# Mutating a Nanobody Against a UrcA Family Protein

Target, a UrcA family protein: MKLKGALLTIALGATITSAATAQDDGSEVILPLEAQTCSLPAAPARIPDEATYDDLKKAKGNIGTFQAELTSYRECLDSSAESGDLTDGNEIALGQAHNYSVEMEERVAEQFNEAVRSYKERKAAEG

Starting nanobody (both chains are numbered sequentially): EVQLVESGGGLVQPGGSLRLSCTTSTSISSFIDIGWYRQAPGKQRELVASIFAGVFTDYADSMKGRFTISRDNARNTVFLEMNNLTTEDTAVYYCNAFRIPILRRGGDYWGQGTQVTVSS

In silico complex, binder last:
Amino acid sequence: MKLKGALLTIALGATITSAATAQDDGSEVILPLEAQTCSLPAAPARIPDEATYDDLKKAKGNIGTFQAELTSYRECLDSSAESGDLTDGNEIALGQAHNYSVEMEERVAEQFNEAVRSYKERKAAEG
Amino acid sequence: EVQLVESGGGLVQPGGSLRLSCTTSTSISSFIDIGWYRQAPGKQRELVASIFAGVFTDYADSMKGRFTISRDNARNTVFLEMNNLTTEDTAVYYCNAFRIPILRRGGDYWGQGTQVTVSS
């Protein structure tokens, strides 16, 4: 029986998040204090399967709001990066936060485009 | 890069008709939305008519029955047929096309606008 590998996954990554308060030697990957106040918006509501025109119109509006909030978030990160001497760990964390926000935005936009393509295909099949 | 060029505006008497055209520099099937907005003096820009995903036409309630949006994909052109015009239809009419922004590309594209004036 080979069950040994499955138990190693219990070593949860939560330990990294609990150590994130000090920046004394500069190697710790943590946002500078000014950037910790920047608010990452939540992703918009999921687009329903077989979305209607009204669902997609609402989703378009929700995505526009989300993208504006992400722009403000990234501006907040940029401002905190300009406000003081950053450790190497701060610079890594700022880059990670920025990249994550871009990945969120890209995923949301791609999901919307897929929903629109599906809608178009359904309408073509109905004609 | 993306260019929208309107034509067909002008002066018309009440009860008259106009046909607006919007020609795009890229395939109109590549947009999520394409259509027409208008802005009268002192008012906010408002939807007139749009084609969503190439298949659904959306009209503002006040334009239904008088205005018709259509397209010619082969010529990258969207049309607005406006009938039974009144002085309240006087406005600058804008072509608009939309792609969902990705990596700061896309969003709303606007034409320069074409003036429609309905006057005796």
């Amino acid at each position: 029986m080979k069950l040994k590998g499955a138990l190693l996954t219990i070593a949860l990554g939560a330990t990294i998040t609990s150590a994130a308060t000090a920046q004394d030697d500069g190697s710790e990957v943590i946002l500078p204090l000014e950037a910790q106040t920047c608010s990452l918006p939540a992703a918009p509501a999921r687009i329903p399967d077989e979305a209607t025109y009204d669902d997609l119109k609402k989703a378009k509006g929700n995505i526009g709001t989300f993208q504006a909030e992400l722009t403000s978030y990234r501006e907040c990160l940029d401002s905190s990066a300009e406000s003081g001497d950053l450790t190497d760990g701060n610079e890594i964390a700022l880059g990670q936060a920025h990249n994550y926000s871009v990945e969120m935005e890209e995923r949301v936009a791609e999901q919307f485009n897929e929903a629109v393509r599906s809608y178009k295909e359904r309408k073509a099949a109905e004609g | 890069e993306v260019q929208l060029v309107e034509s067909g505006g002008g002066l018309v008497q009440p009860g008259g008709s106009l046909r607006l055209s919007c020609t795009t520099s890229t395939s109109i099937s590549s947009f999520i939305d394409i259509g027409w907005y208008r802005q009268a003096p002192g008012k906010q820009r408002e939807l007139v008519a749009s084609i969503f995903a190439g298949v659904f036409t959306d009209y503002a309630d006040s334009m239904k029955g008088r205005f018709t949006i259509s397209r010619d994909n082969a010529r990258n052109t969207v049309f607005l047929e406006m009938n039974n015009l009144t002085t309240e239809d006087t406005a600058v009419y804008y072509c608009n096309a939309f792609r969902i922004p990705i990596l700061r590309r896309g969003g709303d594209y606007w034409g320069q606008g074409t003036q429609v004036t309905v006057s005796s």

All structures and outcomes here are computed rather than measured, with each effect judged by comparing predicted interfaces.

## 1. Ala53 to Ser

The starting design serves as the current lead. Its Ala53, in CDR2, only grazes the target's Val116, Tyr119 and Lys120. Mutation to Ser is predicted to be strongly deleterious. The candidate cannot be placed reliably on the target and is dropped. A hydroxyl may be costly in these largely nonpolar surroundings.

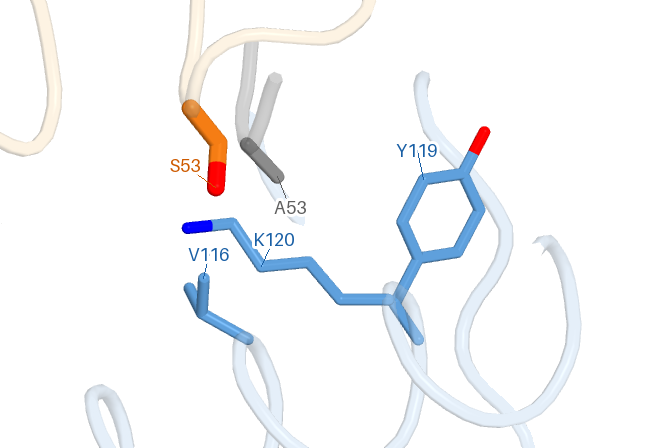
Ala53 to Ser beside Val116, Tyr119 and Lys120, with the old side chain gray, the new one orange and target residues blue. These views use one predicted model apiece and draw its polar contacts as dashes; the text goes by what most predictions agree on, which may be fewer bonds.

## 2. Phe56 to Tyr and Ile100 to Tyr

Phe56 in CDR2 rests against the target's Tyr53, while Ile100 in CDR3 lies against its Ile63, Ala109 and Phe112. Together the mutations are predicted to be neutral, and the current lead stays. Tyr56 keeps the old contact, but Tyr100 meets the target's Asn113 instead, and the binder's Pro101 and Ile102 lose their contacts. The mutations could be individually harmless or could offset each other.

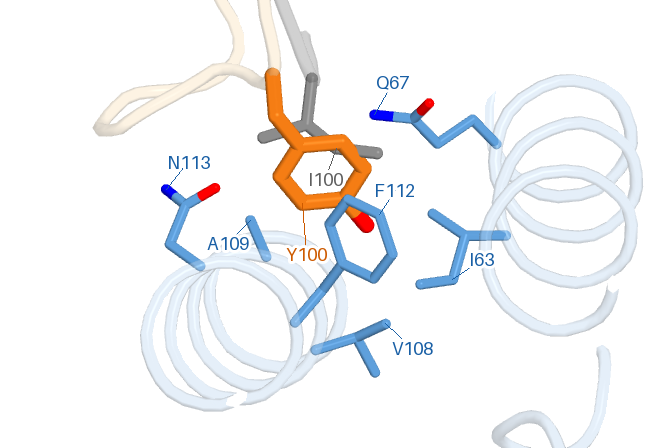
Ile100 to Tyr, with the target's Ile63, Gln67, Ala109, Phe112 and Asn113.

## 3. Leu103 to Gly

Leu103 in CDR3 leans on the target's Glu106. With Gly here, the modelled interface deteriorates sharply, and the mutation is set aside. No dependable pose emerges. Losing a side chain while loosening the backbone may unsettle this version of the loop.

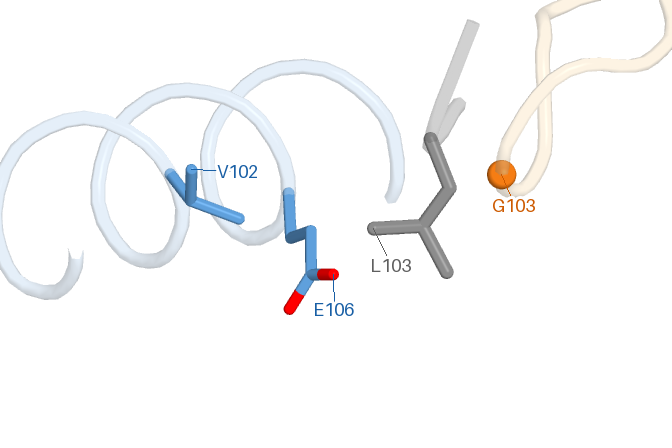
Leu103 to Gly, laid onto the earlier design's pose, near the target's Val102 and Glu106.

## 4. Ile102 to Met

Ile102 in CDR3 contacts the target's Ala109. Met is predicted to be harmful, so Ile remains. The candidate's placement is uncertain, leaving no contacts to interpret, but a flexible chain may fit less well than a compact, branched one.

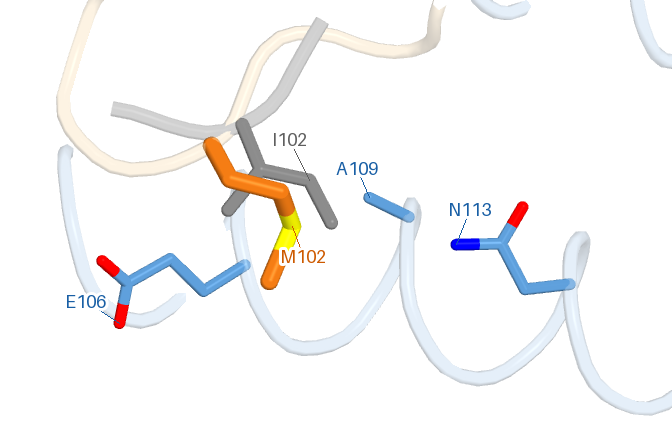
Ile102 to Met, with the target's Glu106, Ala109 and Asn113.

## 5. Phe56 to Thr

The binder's Phe56 has the target's Tyr53 as its partner. Mutation to Thr is predicted to be highly beneficial, and this candidate becomes the current lead. Thr56 retains that contact while also touching and hydrogen bonding to the target's Tyr119. Its short side chain probably suits the space by both tyrosines, offering a methyl for packing and a hydroxyl close to the backbone.

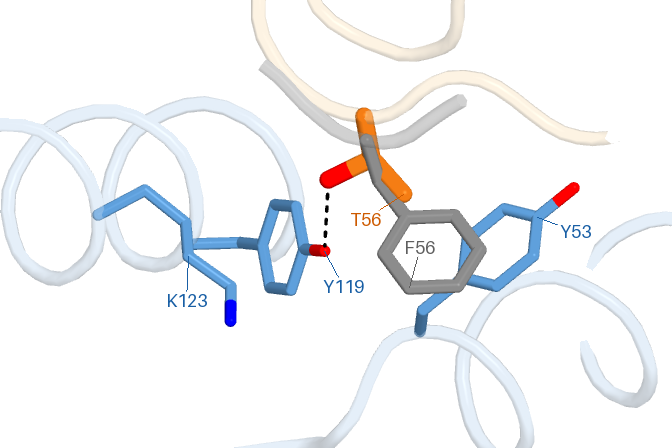
Phe56 to Thr, with the target's Tyr53, Tyr119 and Lys123.

## 6. Pro101 to Arg and Leu103 to Gly

In CDR3, Pro101 sits against the target's Gln67 and hydrogen bonds to it through the backbone, while Leu103 touches the target's Glu106. The modelled interface improves, and both mutations enter the current lead.

Arg101 preserves the Gln67 contacts, adds a hydrogen bond to that residue's backbone and forms a salt bridge with the target's Glu105, although it also approaches the like-charged Arg74. Gly103 has no lasting contact. Neither mutation can be credited alone. Since Gly103 was damaging in candidate 3, its effect seems to depend on the surrounding sequence.

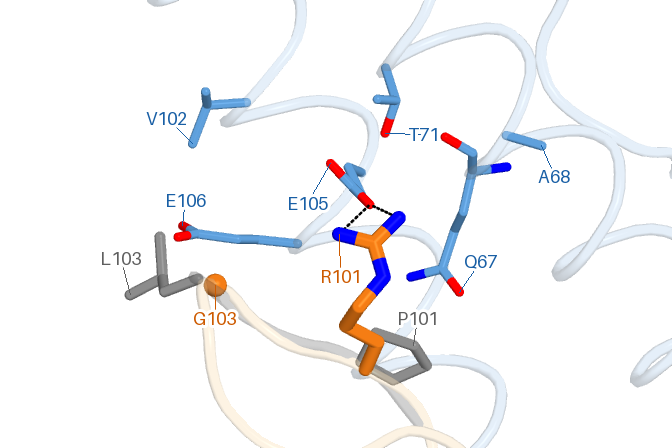
Pro101 to Arg and Leu103 to Gly, with the target's Gln67, Thr71, Val102, Glu105 and Glu106.

## 7. Ile100 to Leu

The binder's Ile100 occupies the hydrophobic patch formed by the target's Ile63, Ala109 and Phe112. Its isomer Leu is predicted to be damaging and is not kept. Leu100 still reaches Ala109 and Phe112 but misses Ile63. Moving the branch point probably worsens the fit, though Tyr100 also missed Ile63 in a neutral double mutant, so that contact may not be the whole explanation.

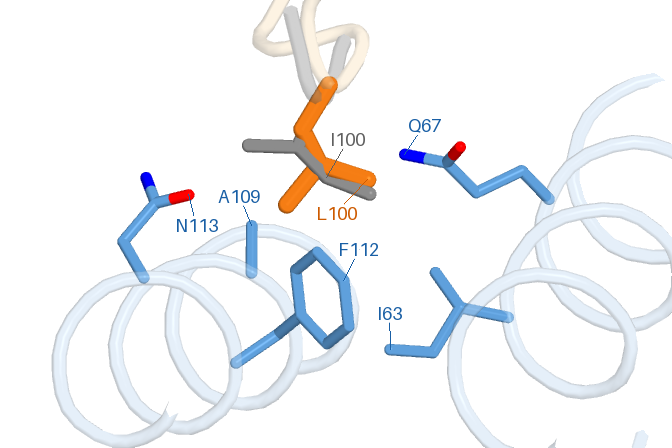
Ile100 to Leu, with the target's Ile63, Ala109 and Phe112.

## 8. Ala53 to Leu

In the current lead, Ala53 rests on the target's Tyr119. The modelled interface deteriorates greatly with Leu, and Ala stays. Leu53 itself reaches further, touching the target's Leu56, Val116 and Tyr119. However, the binder's Phe52 loses Val116 and Tyr119, and its Val55 also loses Tyr119. New contacts from the binder's Ser29 and Phe52 to target lysines apparently do not compensate. The extra bulk probably displaces CDR2.

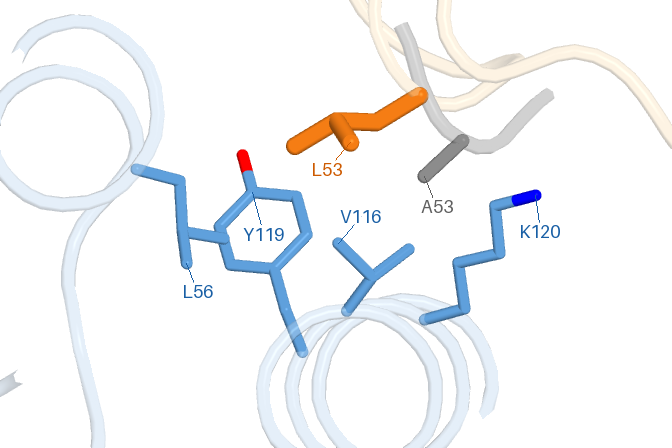
Ala53 to Leu, with the target's Leu56, Val116, Tyr119 and Lys120.

## 9. Arg101 to Leu

The binder's Arg101 engages the target's Gln67 and Glu105 and lies near its Arg74. Leu is predicted to be tolerated, with no clear gain, so Arg is retained. Only the backbone hydrogen bond to Gln67 survives at this position. Nearby, Ile102 shifts from the target's Ala109 to Glu105 and Glu106, and the Gly103 backbone bonds to Glu105. The salt bridge appears dispensable, perhaps because the loop finds substitutes.

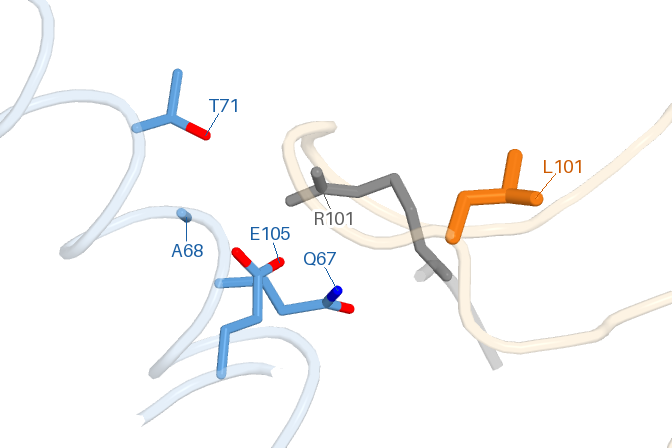
Arg101 to Leu, with the target's Gln67, Ala68, Thr71 and Glu105.

## 10. Phe52 to Val and Ile100 to Leu

Phe52 in CDR2 nestles among the target's Tyr53, Leu56, Val116 and Tyr119, and Ile100 covers its Ile63, Ala109 and Phe112. This pair is predicted to be severely harmful and is discarded. The model finds no convincing arrangement for the complex. Leu100 alone was less damaging, which suggests that Val52 adds to the loss, plausibly by leaving the ring's space unfilled.

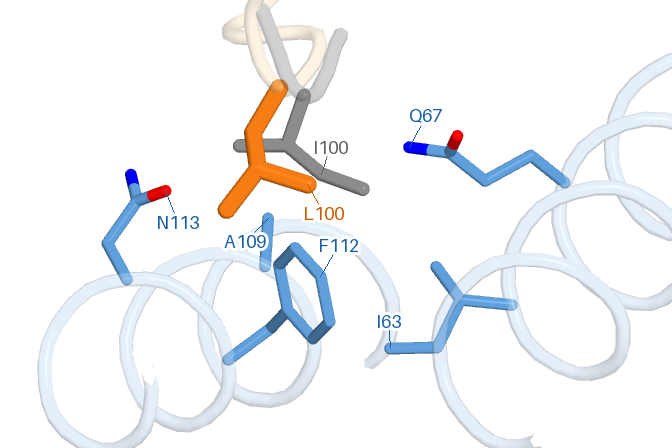
Ile100 to Leu, laid onto the earlier design's pose, with the target's Ile63, Ala109 and Phe112.

## 11. Asp58 to Met and Phe98 to Ala

Asp58 in CDR2 touches and hydrogen bonds to the target's Tyr53 and forms a salt bridge with its Lys57. Phe98 in CDR3 lies along the target's Lys60. The combination is predicted to be strongly deleterious, and the current lead stands. Met58 still touches Tyr53 but loses the polar interactions, while Ala98 hardly reaches Lys60. The binder's Phe52 and Ile100 also lose some packing. Either mutation could account for the decline.

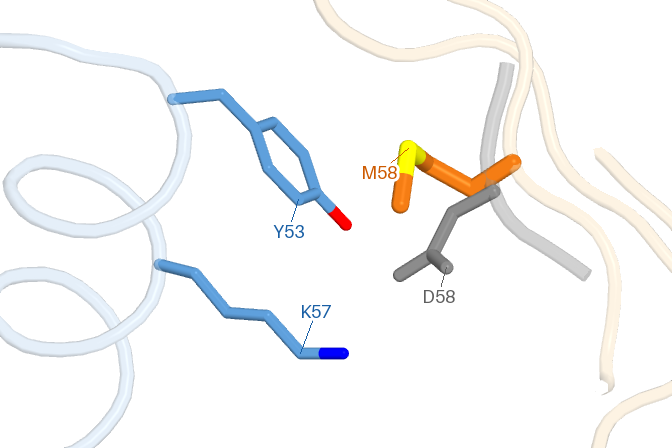
Asp58 to Met, with the target's Tyr53 and Lys57.

## 12. Val55 to Tyr and Thr56 to Leu

In CDR2, Val55 contacts the target's Tyr119, Lys120 and Lys123, while Thr56 touches its Tyr53 and hydrogen bonds to Tyr119. The modelled interface deteriorates markedly, so neither mutation is carried forward. Tyr55 retains only Lys123 and Leu56 only Tyr53, and the binder's Phe52 loses the target's Val116 and Tyr119. Larger side chains probably pry CDR2 away from Tyr119, although their separate effects are unknown.

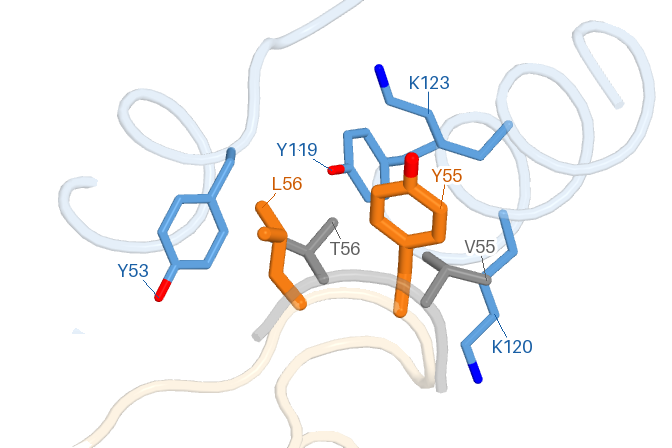
Val55 to Tyr and Thr56 to Leu, with the target's Tyr53, Tyr119, Lys120 and Lys123.

## 13. Gly106 to Thr

Gly106 in CDR3 has no persistent contact with the target. Thr is predicted to be advantageous and joins the current lead. It makes no steady contact either, but the binder's Ile102 now meets the target's Glu105 and Glu106, the Gly103 backbone bonds to Glu105, and Arg101 gives up its salt bridge and leaves the target's Arg74. Similar changes brought no gain in candidate 9, so contacts alone do not explain the result. Thr may restrain the loop in a useful shape.

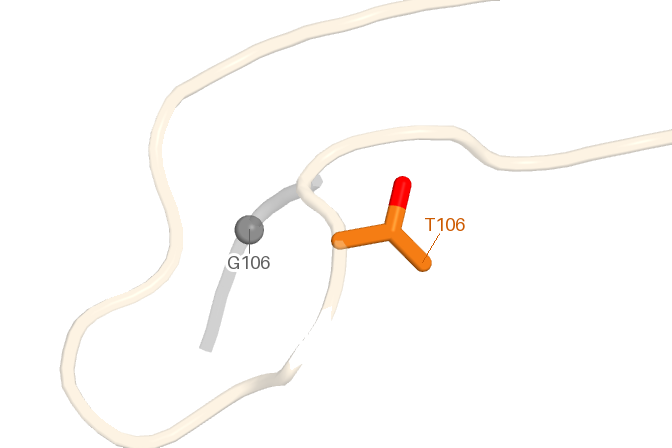
Gly106 to Thr, with the old binder laid onto the new pose and no target residue close enough to draw.

## 14. Asp33 to Glu and Arg105 to Tyr

Asp33 in CDR1 forms a salt bridge with the target's Lys60, and Arg105 in CDR3 touches its Ala68. The mutations are predicted to be harmless but offer no advantage, leaving the current lead unchanged. The longer Glu33 reaches both Lys57 and Lys60, while the binder's Asp58 loses its bridge to Lys57. Tyr105 contacts the target's Thr71 instead of Ala68. Interactions seem to be traded rather than added.

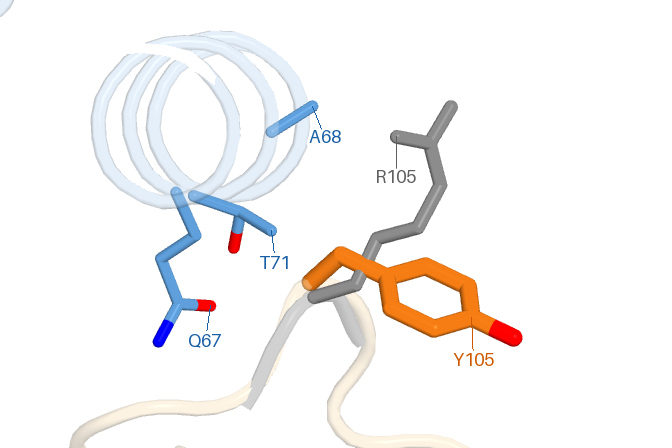
Arg105 to Tyr, with the target's Gln67, Ala68 and Thr71.

## 15. Ile102 to His

The binder's Ile102 now lies against the target's Glu105 and Glu106. His is predicted to be highly damaging and is rejected. It only brushes Glu106, the Gly103 backbone bond to Glu105 disappears, and the binder's Phe52 loses the target's Val116. Together with the Met result, this suggests that the site favors a branched aliphatic shape despite its acidic neighbors.

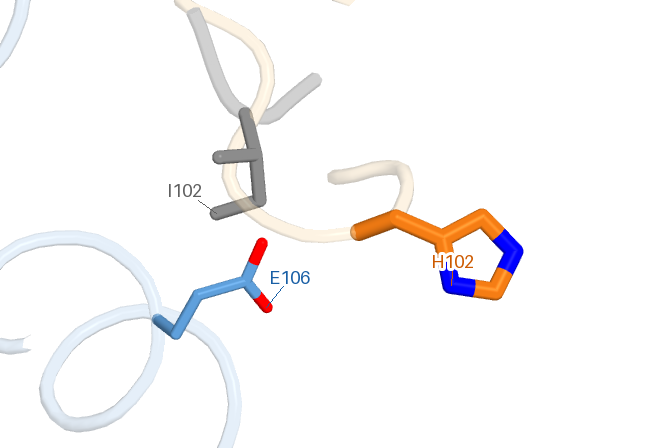
Ile102 to His, with the old binder laid onto the new pose, beside the target's Glu106.

## 16. Arg104 to Ser

Arg104 in CDR3 merely skims the target's Gln67, Thr71 and Glu105. Ser is predicted to be neutral and is not adopted. It makes the same marginal contacts, suggesting that neither length nor charge matters much here.

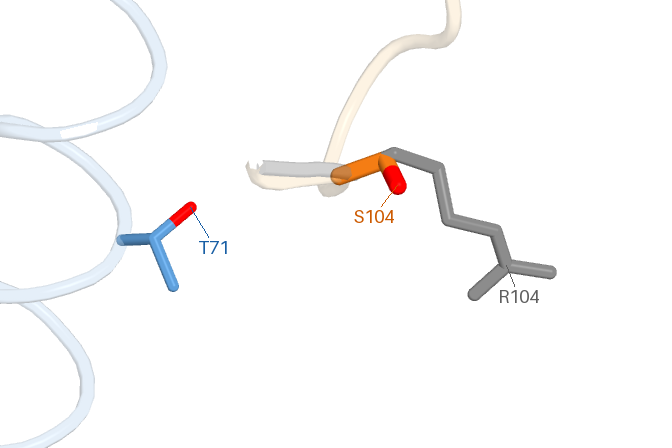
Arg104 to Ser, with the target's Thr71.

## What the target wants from a binder

Candidate 13 is the best design overall, combining Phe56 to Thr, Pro101 to Arg, Leu103 to Gly and Gly106 to Thr. Its interface is modelled with confidence and is predicted to be far better than the starting one.

Final nanobody: EVQLVESGGGLVQPGGSLRLSCTTSTSISSFIDIGWYRQAPGKQRELVASIFAGVTTDYADSMKGRFTISRDNARNTVFLEMNNLTTEDTAVYYCNAFRIRIGRRTGDYWGQGTQVTVSS

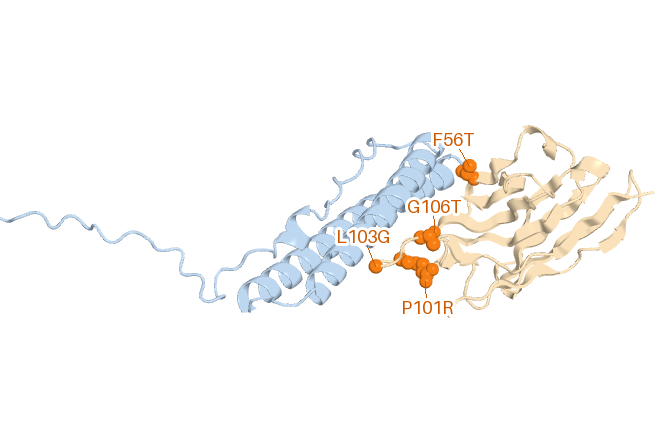
The final complex, with the target pale blue, the binder pale orange and side chains that differ from the start as orange spheres.

Around the target's Tyr53, Leu56, Val116 and Tyr119, the predictions favor a close-fitting CDR2: an aromatic Phe52, a small nonpolar Ala53, a compact Val55 and a Thr56 that hydrogen bonds to Tyr119. Opposite the target's Lys57 and Lys60, they favor keeping acidic residues at binder positions 33 and 58, with Phe98 alongside. The evidence for positions 33, 52, 55, 58 and 98 comes only from paired mutations.

In CDR3, the predictions favor branched Ile100 against the target's Ile63, Ala109 and Phe112, and Ile102 against its Glu105 and Glu106. Backbone hydrogen bonds from binder positions 101 and 103 complete this surface, and Thr106 probably supports it indirectly. The side chains at 101 and 104 appear more forgiving.

The changes the predictions disfavor are added bulk in CDR2, a hydroxyl at binder position 53, Leu at 100, Met or His at 102, and Gly103 on its own in the starting sequence.